Side-chain substitutions in a minibinder for ribosomal RNA large subunit methyltransferase H

The binder covers a surface of this cyanobacterial enzyme where an extended loop runs beside several helices, presenting hydrophobic side chains among polar groups. All structures and binding effects here come from computation rather than experiment.

Target sequence: MLNPSRFRILAIGKVRKSWIQNGLEVYRKRLPGLSITEIRDGDIKKESRAIISSIKKDELLIALCEEGEKFTSMDFSHWLQNLGSSRIVFAIGGTNGLSQEVKTSADLCISLSALTFPHEMARLILAEQLYRAISIAKGSPYHRE

Starting binder, 69 residues: QSPNESLFDFLSEEDQQEAAKALMKAEGQEEQFDALLELAKQHGLKDTFIEAEKELIEKNPEKLAKVLQ

Predicted structure:
């Protein structure tokens, strides 16, 4: 069963745009148990160490990067459903992206979009895609809207 | 005036929310491109979108064909 408490998001930097903060709050309420942790932006080596050191032994690390694997919402939901009971950590870089060290350490790299958008939106898009993936798993009408 | 800008940088806050919803509603990344191109056209921002996504368009003949329509 796909449960939001299995997911945590590690994101570099702060969300400054209020509409993005408001959107995240909507999905945070819809995804009880999801955690979103902001890591202080800085030099990329410090960011990388903070991400990697926070990963627990039984967690899968998924890095968000533009060269990562691309999914439809259906494929993403099915892929998440097939990961068994593992806890999953999604890492999102700041303005400078994620280092090669983080990408190499990750169990998988995925891409949410090839399009250009403000980097703080990646958190919002990911939260929505996780909600959509759970809705698909339940057969909920949210995905069909 | 460096154009590292997304289409979003040229939209009002309300229109940014509309664009984000369209992007998230798309089933995959090809549909994301189509949705933002259409939204850009609706706001008179087609040329802005083309400049913002220049590298993606140049690498993808199918996307180039779509923006030339």
């Amino acid at each position: 069963m796909l449960n939001p408490s299995r997911f945590r998001i590690l994101a570099i930097g702060k969300v400054r745009k209020s509409w993005i903060q408001n959107g995240l709050e909507v999905y945070r309420k819809r995804l009880p148990g999801l955690s979103i942790t902001e890591i202080r932006d800085g030099d990329i080596k410090k960011e990388s160490r903070a991400i990697i050191s926070s990963i627990k032994k039984d967690e899968l690390l998924i890095a968000l990067c533009e060269e990562g694997e691309k999914f439809t919402s259906m494929d993403f939901s099915h892929w998440l459903q097939n990961l068994g009971s593992s806890r999953i950590v999604f890492a999102i870089g700041g303005t400078n992206g994620l280092s090669q060290e983080v990408k190499t350490s990750a169990d998988l790299c995925i891409s949410l979009s090839a399009l250009t958008f403000p980097h703080e939106m990646a958190r919002l898009i990911l939260a929505e895609q996780l909600y959509r993936a759970i809705s698909i798993a339940k057969g909920s009408p949210y995905h069909r809207e | 005036q460096s154009p590292n800008e997304s289409l979003f940088d040229f939209l009002s806050e309300e229109d940014q929310q509309e664009a984000a919803k369209a992007l998230m509603k798309a089933e995959g990344q090809e549909e994301q491109f189509d949705a933002l191109l259409e939204l850009a056209k609706q706001h008179g921002l087609k040329d802005t979108f083309i400049e913002a996504e220049k590298e993606l368009i140049e690498k993808n003949p199918e996307k180039l064909a779509k923006v030339l329509q």

The binder's first helix lies against target W19, L124 and I125, while its second and third helices meet the target loop around L115 and T116. Each mutant is built from and compared with the best design so far, called the working design.

1. Our model suggests that E13K + A52V greatly hinders recognition of the target. Binder E13 originally packs against target W19, and the backbone of binder A52 hydrogen-bonds to target T116. The mutant cannot be placed reliably, so neither the charge reversal nor the branched valine can be singled out.

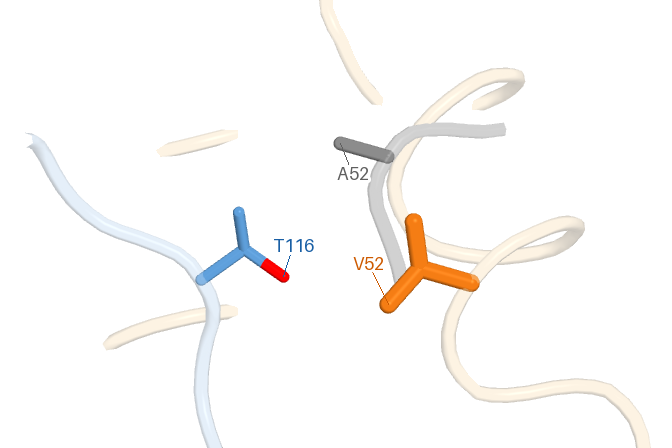
A52V beside target T116, overlaid on the earlier pose, with the old side chain gray, the new one orange and target residues blue. Here and below, any dashes link polar atoms that lie close in one sampled model; the text counts only contacts that most of the models share.

2. Where N4S + E13Q + L36A is made, predicted affinity falls steeply. Binder N4 only grazes target T116, but E13 rests on target W19 and L36 on target L115. Alanine would supply less hydrophobic surface than leucine, although the mutant's uncertain placement leaves this explanation untested.

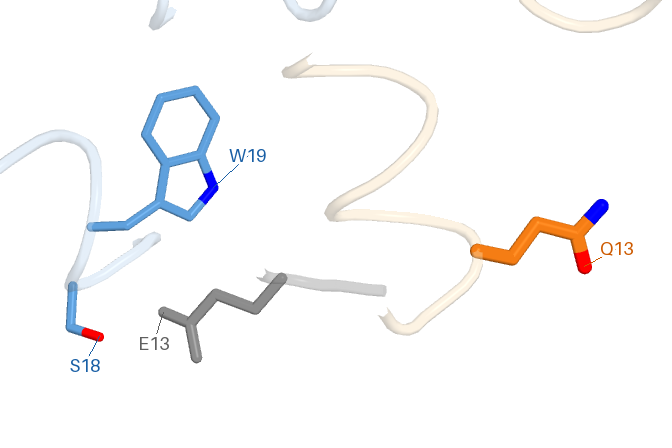
E13Q near target S18 and W19, overlaid on the earlier pose.

3. One would expect Q29E + Q32E + E53N to bind far more weakly than the working design. All three original residues hydrogen-bond to the target stretch from S111 to T116. Glutamate lacks glutamine's amide donor and asparagine shortens the reach at binder position 53, possibly disrupting this network, but no dependable binding geometry emerges.

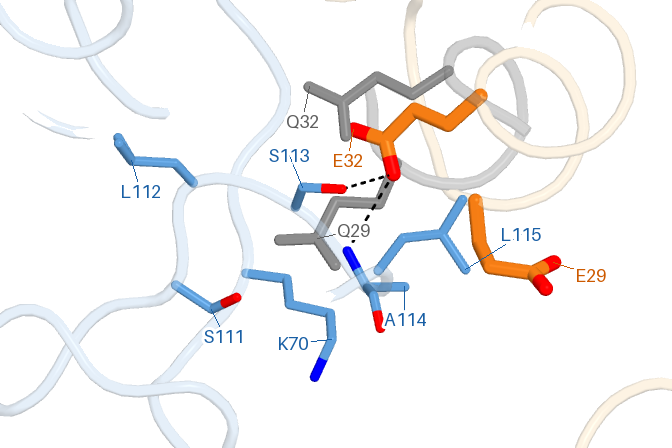
Q32E and Q29E with target K70 and S111 through L115.

4. With the working design as the baseline, Q17I + Q29E raises predicted affinity. Binder I17 keeps the contact with target W19, offering its indole ring a hydrophobic partner. Binder E29 gives up glutamine's contacts, including backbone hydrogen bonds to target S111 and A114, and simply packs against A114. Elsewhere, binder L23 reaches target L115, and binder E27 trades its backbone-to-backbone bond with target S73 for other hydrogen bonds to that residue. The gain may partly reflect these adjustments. Both substitutions are carried forward.

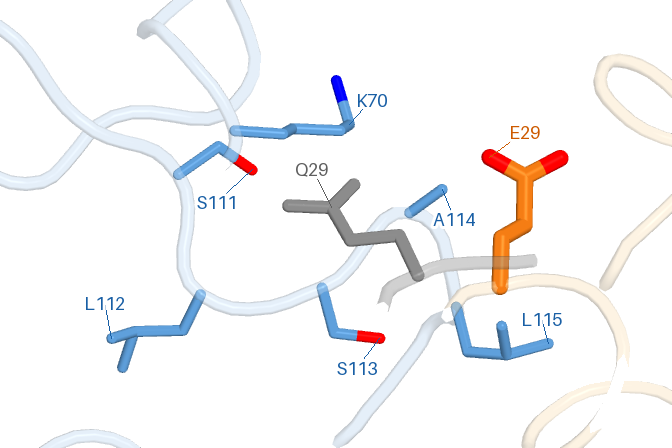
Q29E with target K70 and S111 through L115.

5. Modeling suggests that, with F8L + L56I, the binder loses much of its affinity. Binder L8 still meets target P118 and M121 but loses F117, while I56 keeps target L115 and loses A114. Packing by binder L23 and M24 also thins. The aromatic ring and the original leucine shape probably fit this surface better, and both stay.

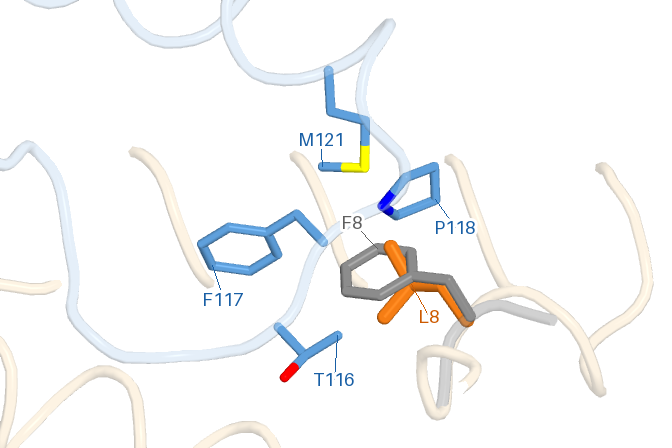
F8L with target T116, F117, P118 and M121.

6. Our model suggests that E5P + E53N hinders recognition. Binder position 5 skims target T116 before and after. N53 keeps a hydrogen bond to the target T116 backbone but loses glutamate's other bond and its packing on target L115 and T116. Asparagine may be too short, though proline could also contribute.

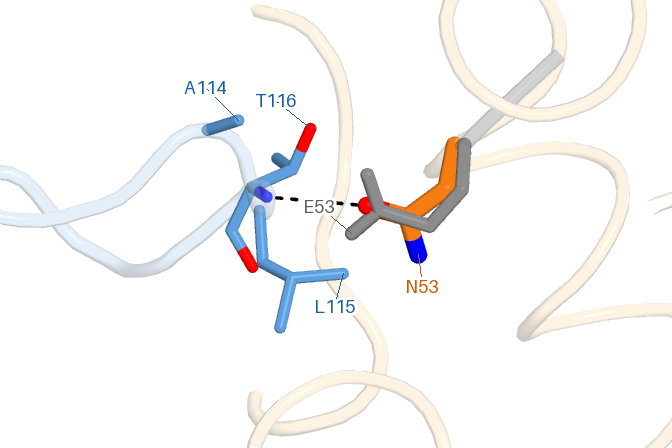
E53N with target A114, L115 and T116.

7. Where Q16Y + E27T is made, expected affinity drops sharply. Binder Q16 lies against target W19, and E27 hydrogen-bonds to target S73. Tyrosine adds bulk and threonine removes the carboxylate, but the mutant's position is too uncertain to show which matters.

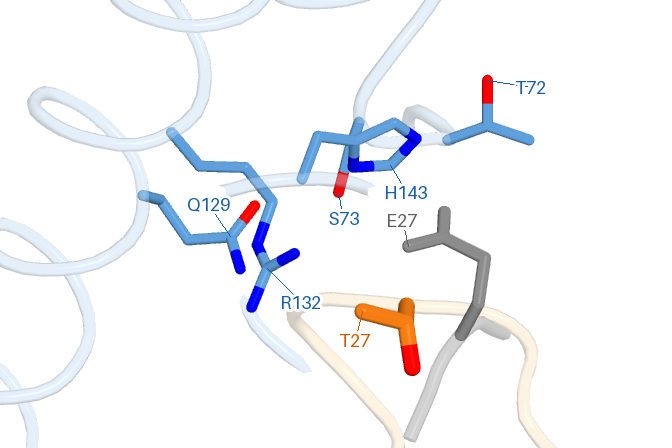
E27T near target T72, S73 and H143, overlaid on the earlier pose.

8. One would expect E5D + E29Q to bind much more weakly than the working design. Binder D5 has no lasting contact, and the restored Q29 packs against target K70 instead of A114. The binder shifts, losing packing with target L115, F117 and I125. This is consistent with a preference for glutamate at binder position 29, without isolating it.

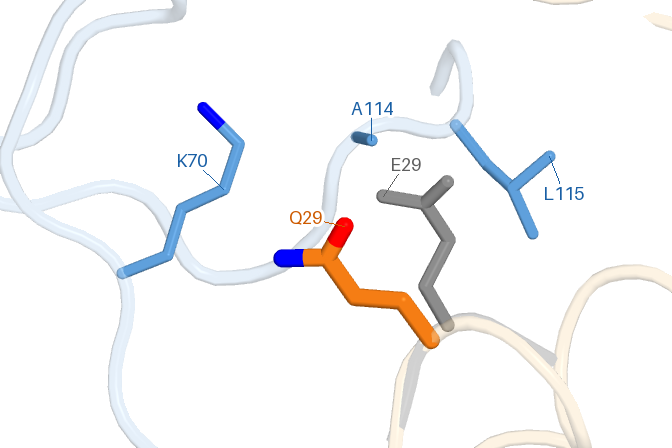
E29Q with target K70, A114 and L115.

9. Against the working design, F33Y + E53Q greatly lowers predicted affinity. Binder F33 lightly brushes target L115, while E53 packs there and hydrogen-bonds to target T116. Glutamine preserves glutamate's length, so the lost charge or tyrosine's added hydroxyl may be responsible. No trustworthy structure settles the question.

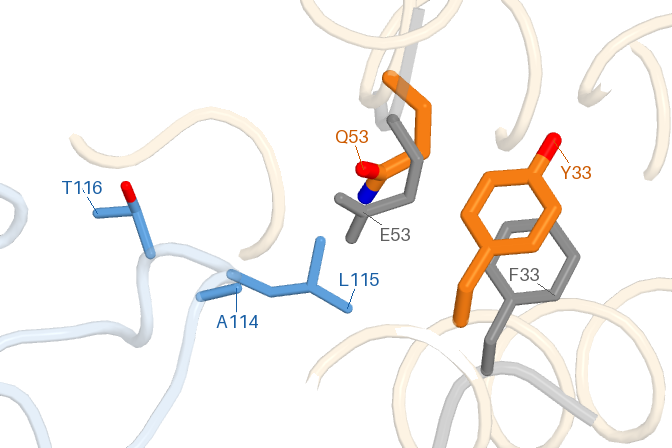
E53Q and F33Y with target A114, L115 and T116.

10. Modeling suggests that L23E + E27D costs the binder much of its affinity. Binder L23 packs against target L115, where burying a carboxylate would plausibly be costly. Aspartate shortens the binder residue that bonds to target S73. The mutant's own contacts remain unresolved.

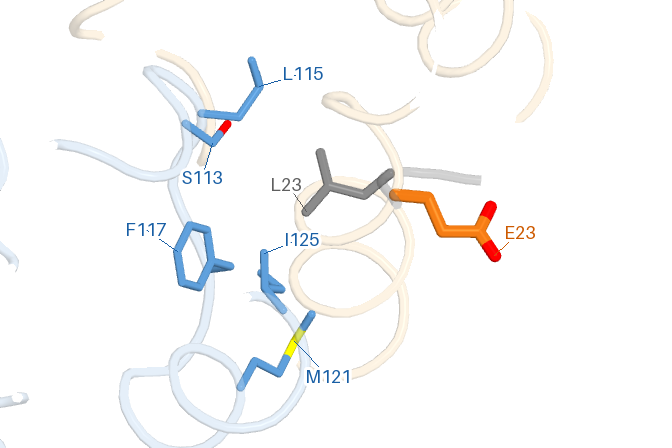
L23E near target L115, F117, M121 and I125, overlaid on the earlier pose.

11. Our model suggests that S6I + E27T severely hinders recognition. Binder S6 fits against target T116 and F117, where isoleucine may be too large. No reliable complex emerges, as in mutant 7, which casts suspicion on the shared threonine without testing it alone.

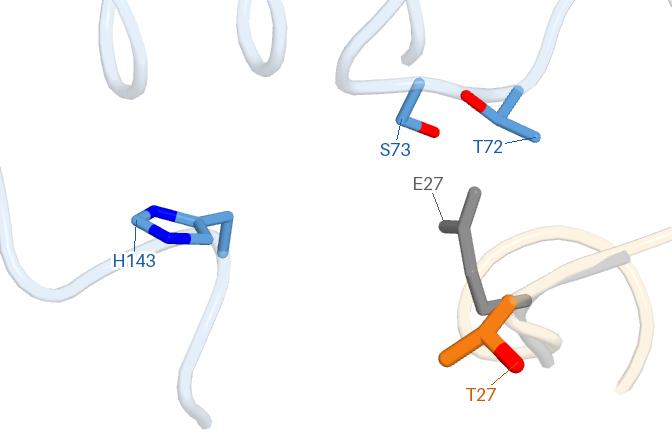
E27T with target T72, S73 and H143.

12. Where E27D + A52Y is made, predicted affinity climbs. Binder D27 preserves both hydrogen bonds to target S73, despite lying near the like-charged target E145. Binder Y52 keeps the backbone bond to target T116 and adds packing against it, a plausible benefit of the ring. Binder E5 gains a hydrogen bond to target H119, while binder F49 leaves target L115. Aspartate is evidently tolerated here, pointing to L23E as the likelier problem in mutant 10. Both substitutions are carried forward.

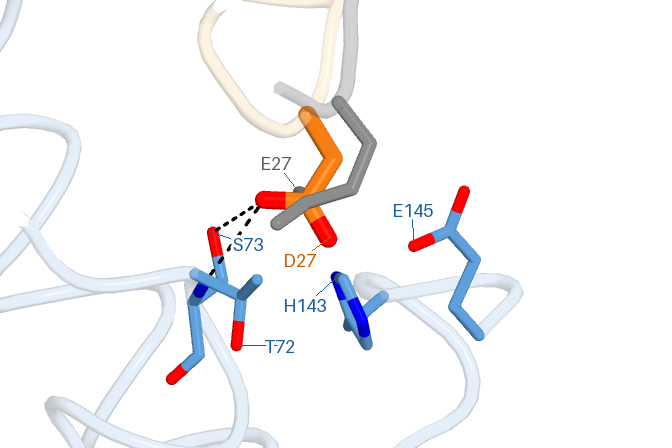
E27D with target T72, S73, H143 and E145.

13. One would expect Q1N + S6T + Y52A to bind far more weakly than the working design. Binder Q1 has no persistent contact, whereas S6 and Y52 both meet target T116. Removing the ring or branching position 6 could disturb that fit. Earlier designs accommodate A52, and this mutant's doubtful placement leaves the cause open.

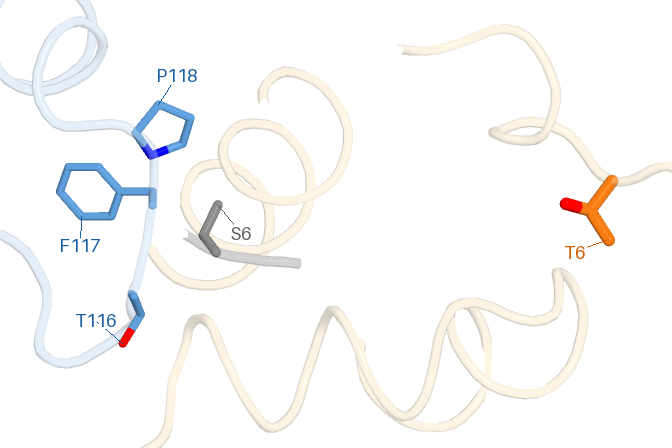
S6T near target T116, F117 and P118, overlaid on the earlier pose.

14. Relative to the working design, L36M + H43K lowers predicted affinity. Binder position 43 stays off the interface. M36 still touches target L115, but binder L23, Q32 and L56 all lose contact with it. The flexible methionine may support this cluster less well than leucine.

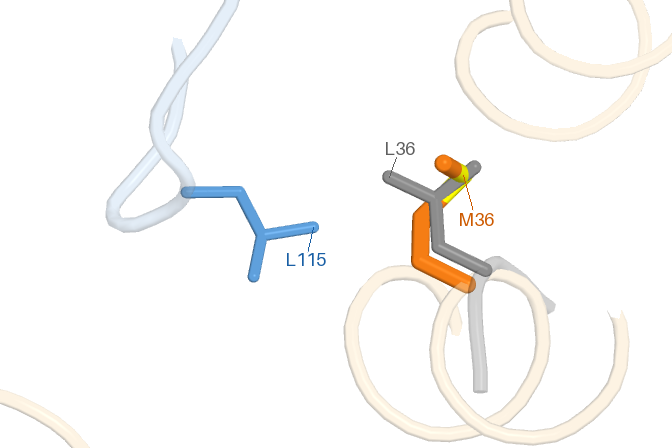
L36M with target L115.

15. Modeling suggests that, with Q1N + L23F + E51Q, the binder gains affinity. Binder positions 1 and 51 make no stable contact before or after. L23 reaches target L115 and F117, and the larger F23 adds target S113, M121 and I125. Binder F33 also packs against target L115. Fuller coverage of this mostly hydrophobic patch is the likeliest explanation. All three substitutions are carried forward.

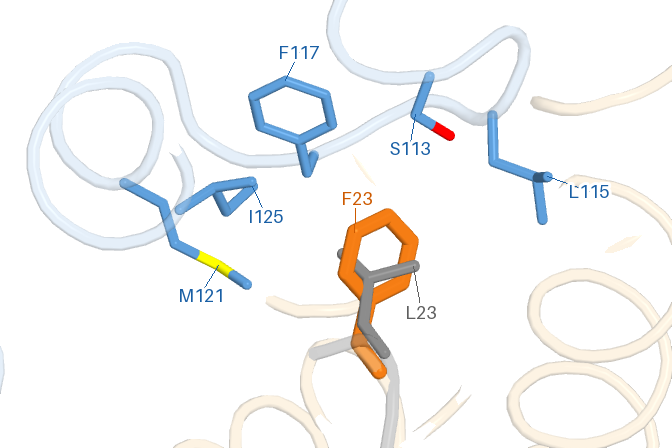
L23F with target S113, L115, F117, M121 and I125.

16. Our model suggests that D9L + E13L + L36I strongly hinders recognition. Binder D9 only grazes target K17, but E13 hydrogen-bonds to target S18, which a leucine side chain cannot do. Isoleucine would also reshape the contact with target L115. The mutant has no well-defined placement, so these remain conjectures.

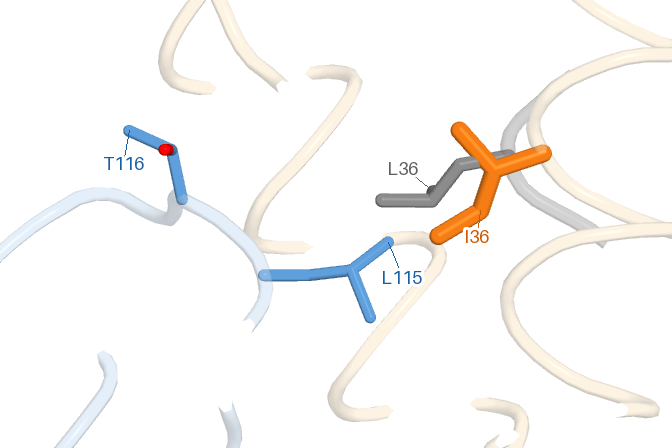
L36I near target L115 and T116, overlaid on the earlier pose.

The best design is mutant 15, carrying Q1N + Q17I + L23F + E27D + Q29E + E51Q + A52Y. It is predicted to bind far better than the starting binder, and its interface is modeled with confidence.

Final sequence: NSPNESLFDFLSEEDQIEAAKAFMKADGEEEQFDALLELAKQHGLKDTFIQYEKELIEKNPEKLAKVLQ

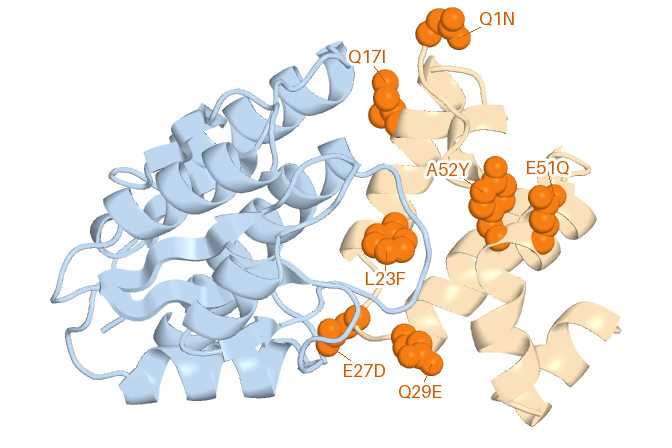
The final complex, with the target pale blue, the binder pale orange and side chains that differ from the start as orange spheres.

The predictions favor close hydrophobic packing around target L115, F117, M121 and I125, supplied by aromatic rings at binder positions 8, 23 and 33, methionine at 24, and leucines at 36 and 56. Target W19 is covered by binder E13, Q16, I17 and A20. Target T116 suits a small serine at binder position 6, tyrosine at 52 and the reach and hydrogen bonding of glutamate at 53. At the edges, the favored binder residues are E5 by target H119, D27 by target S73, E29 by target A114 and Q32 by target S113.

The predictions argue against charge at binder position 23, threonine at 27, branched residues at 6, and replacing F8, E13, L36 or E53. Since every mutant combines substitutions, these preferences are inferences rather than isolated effects.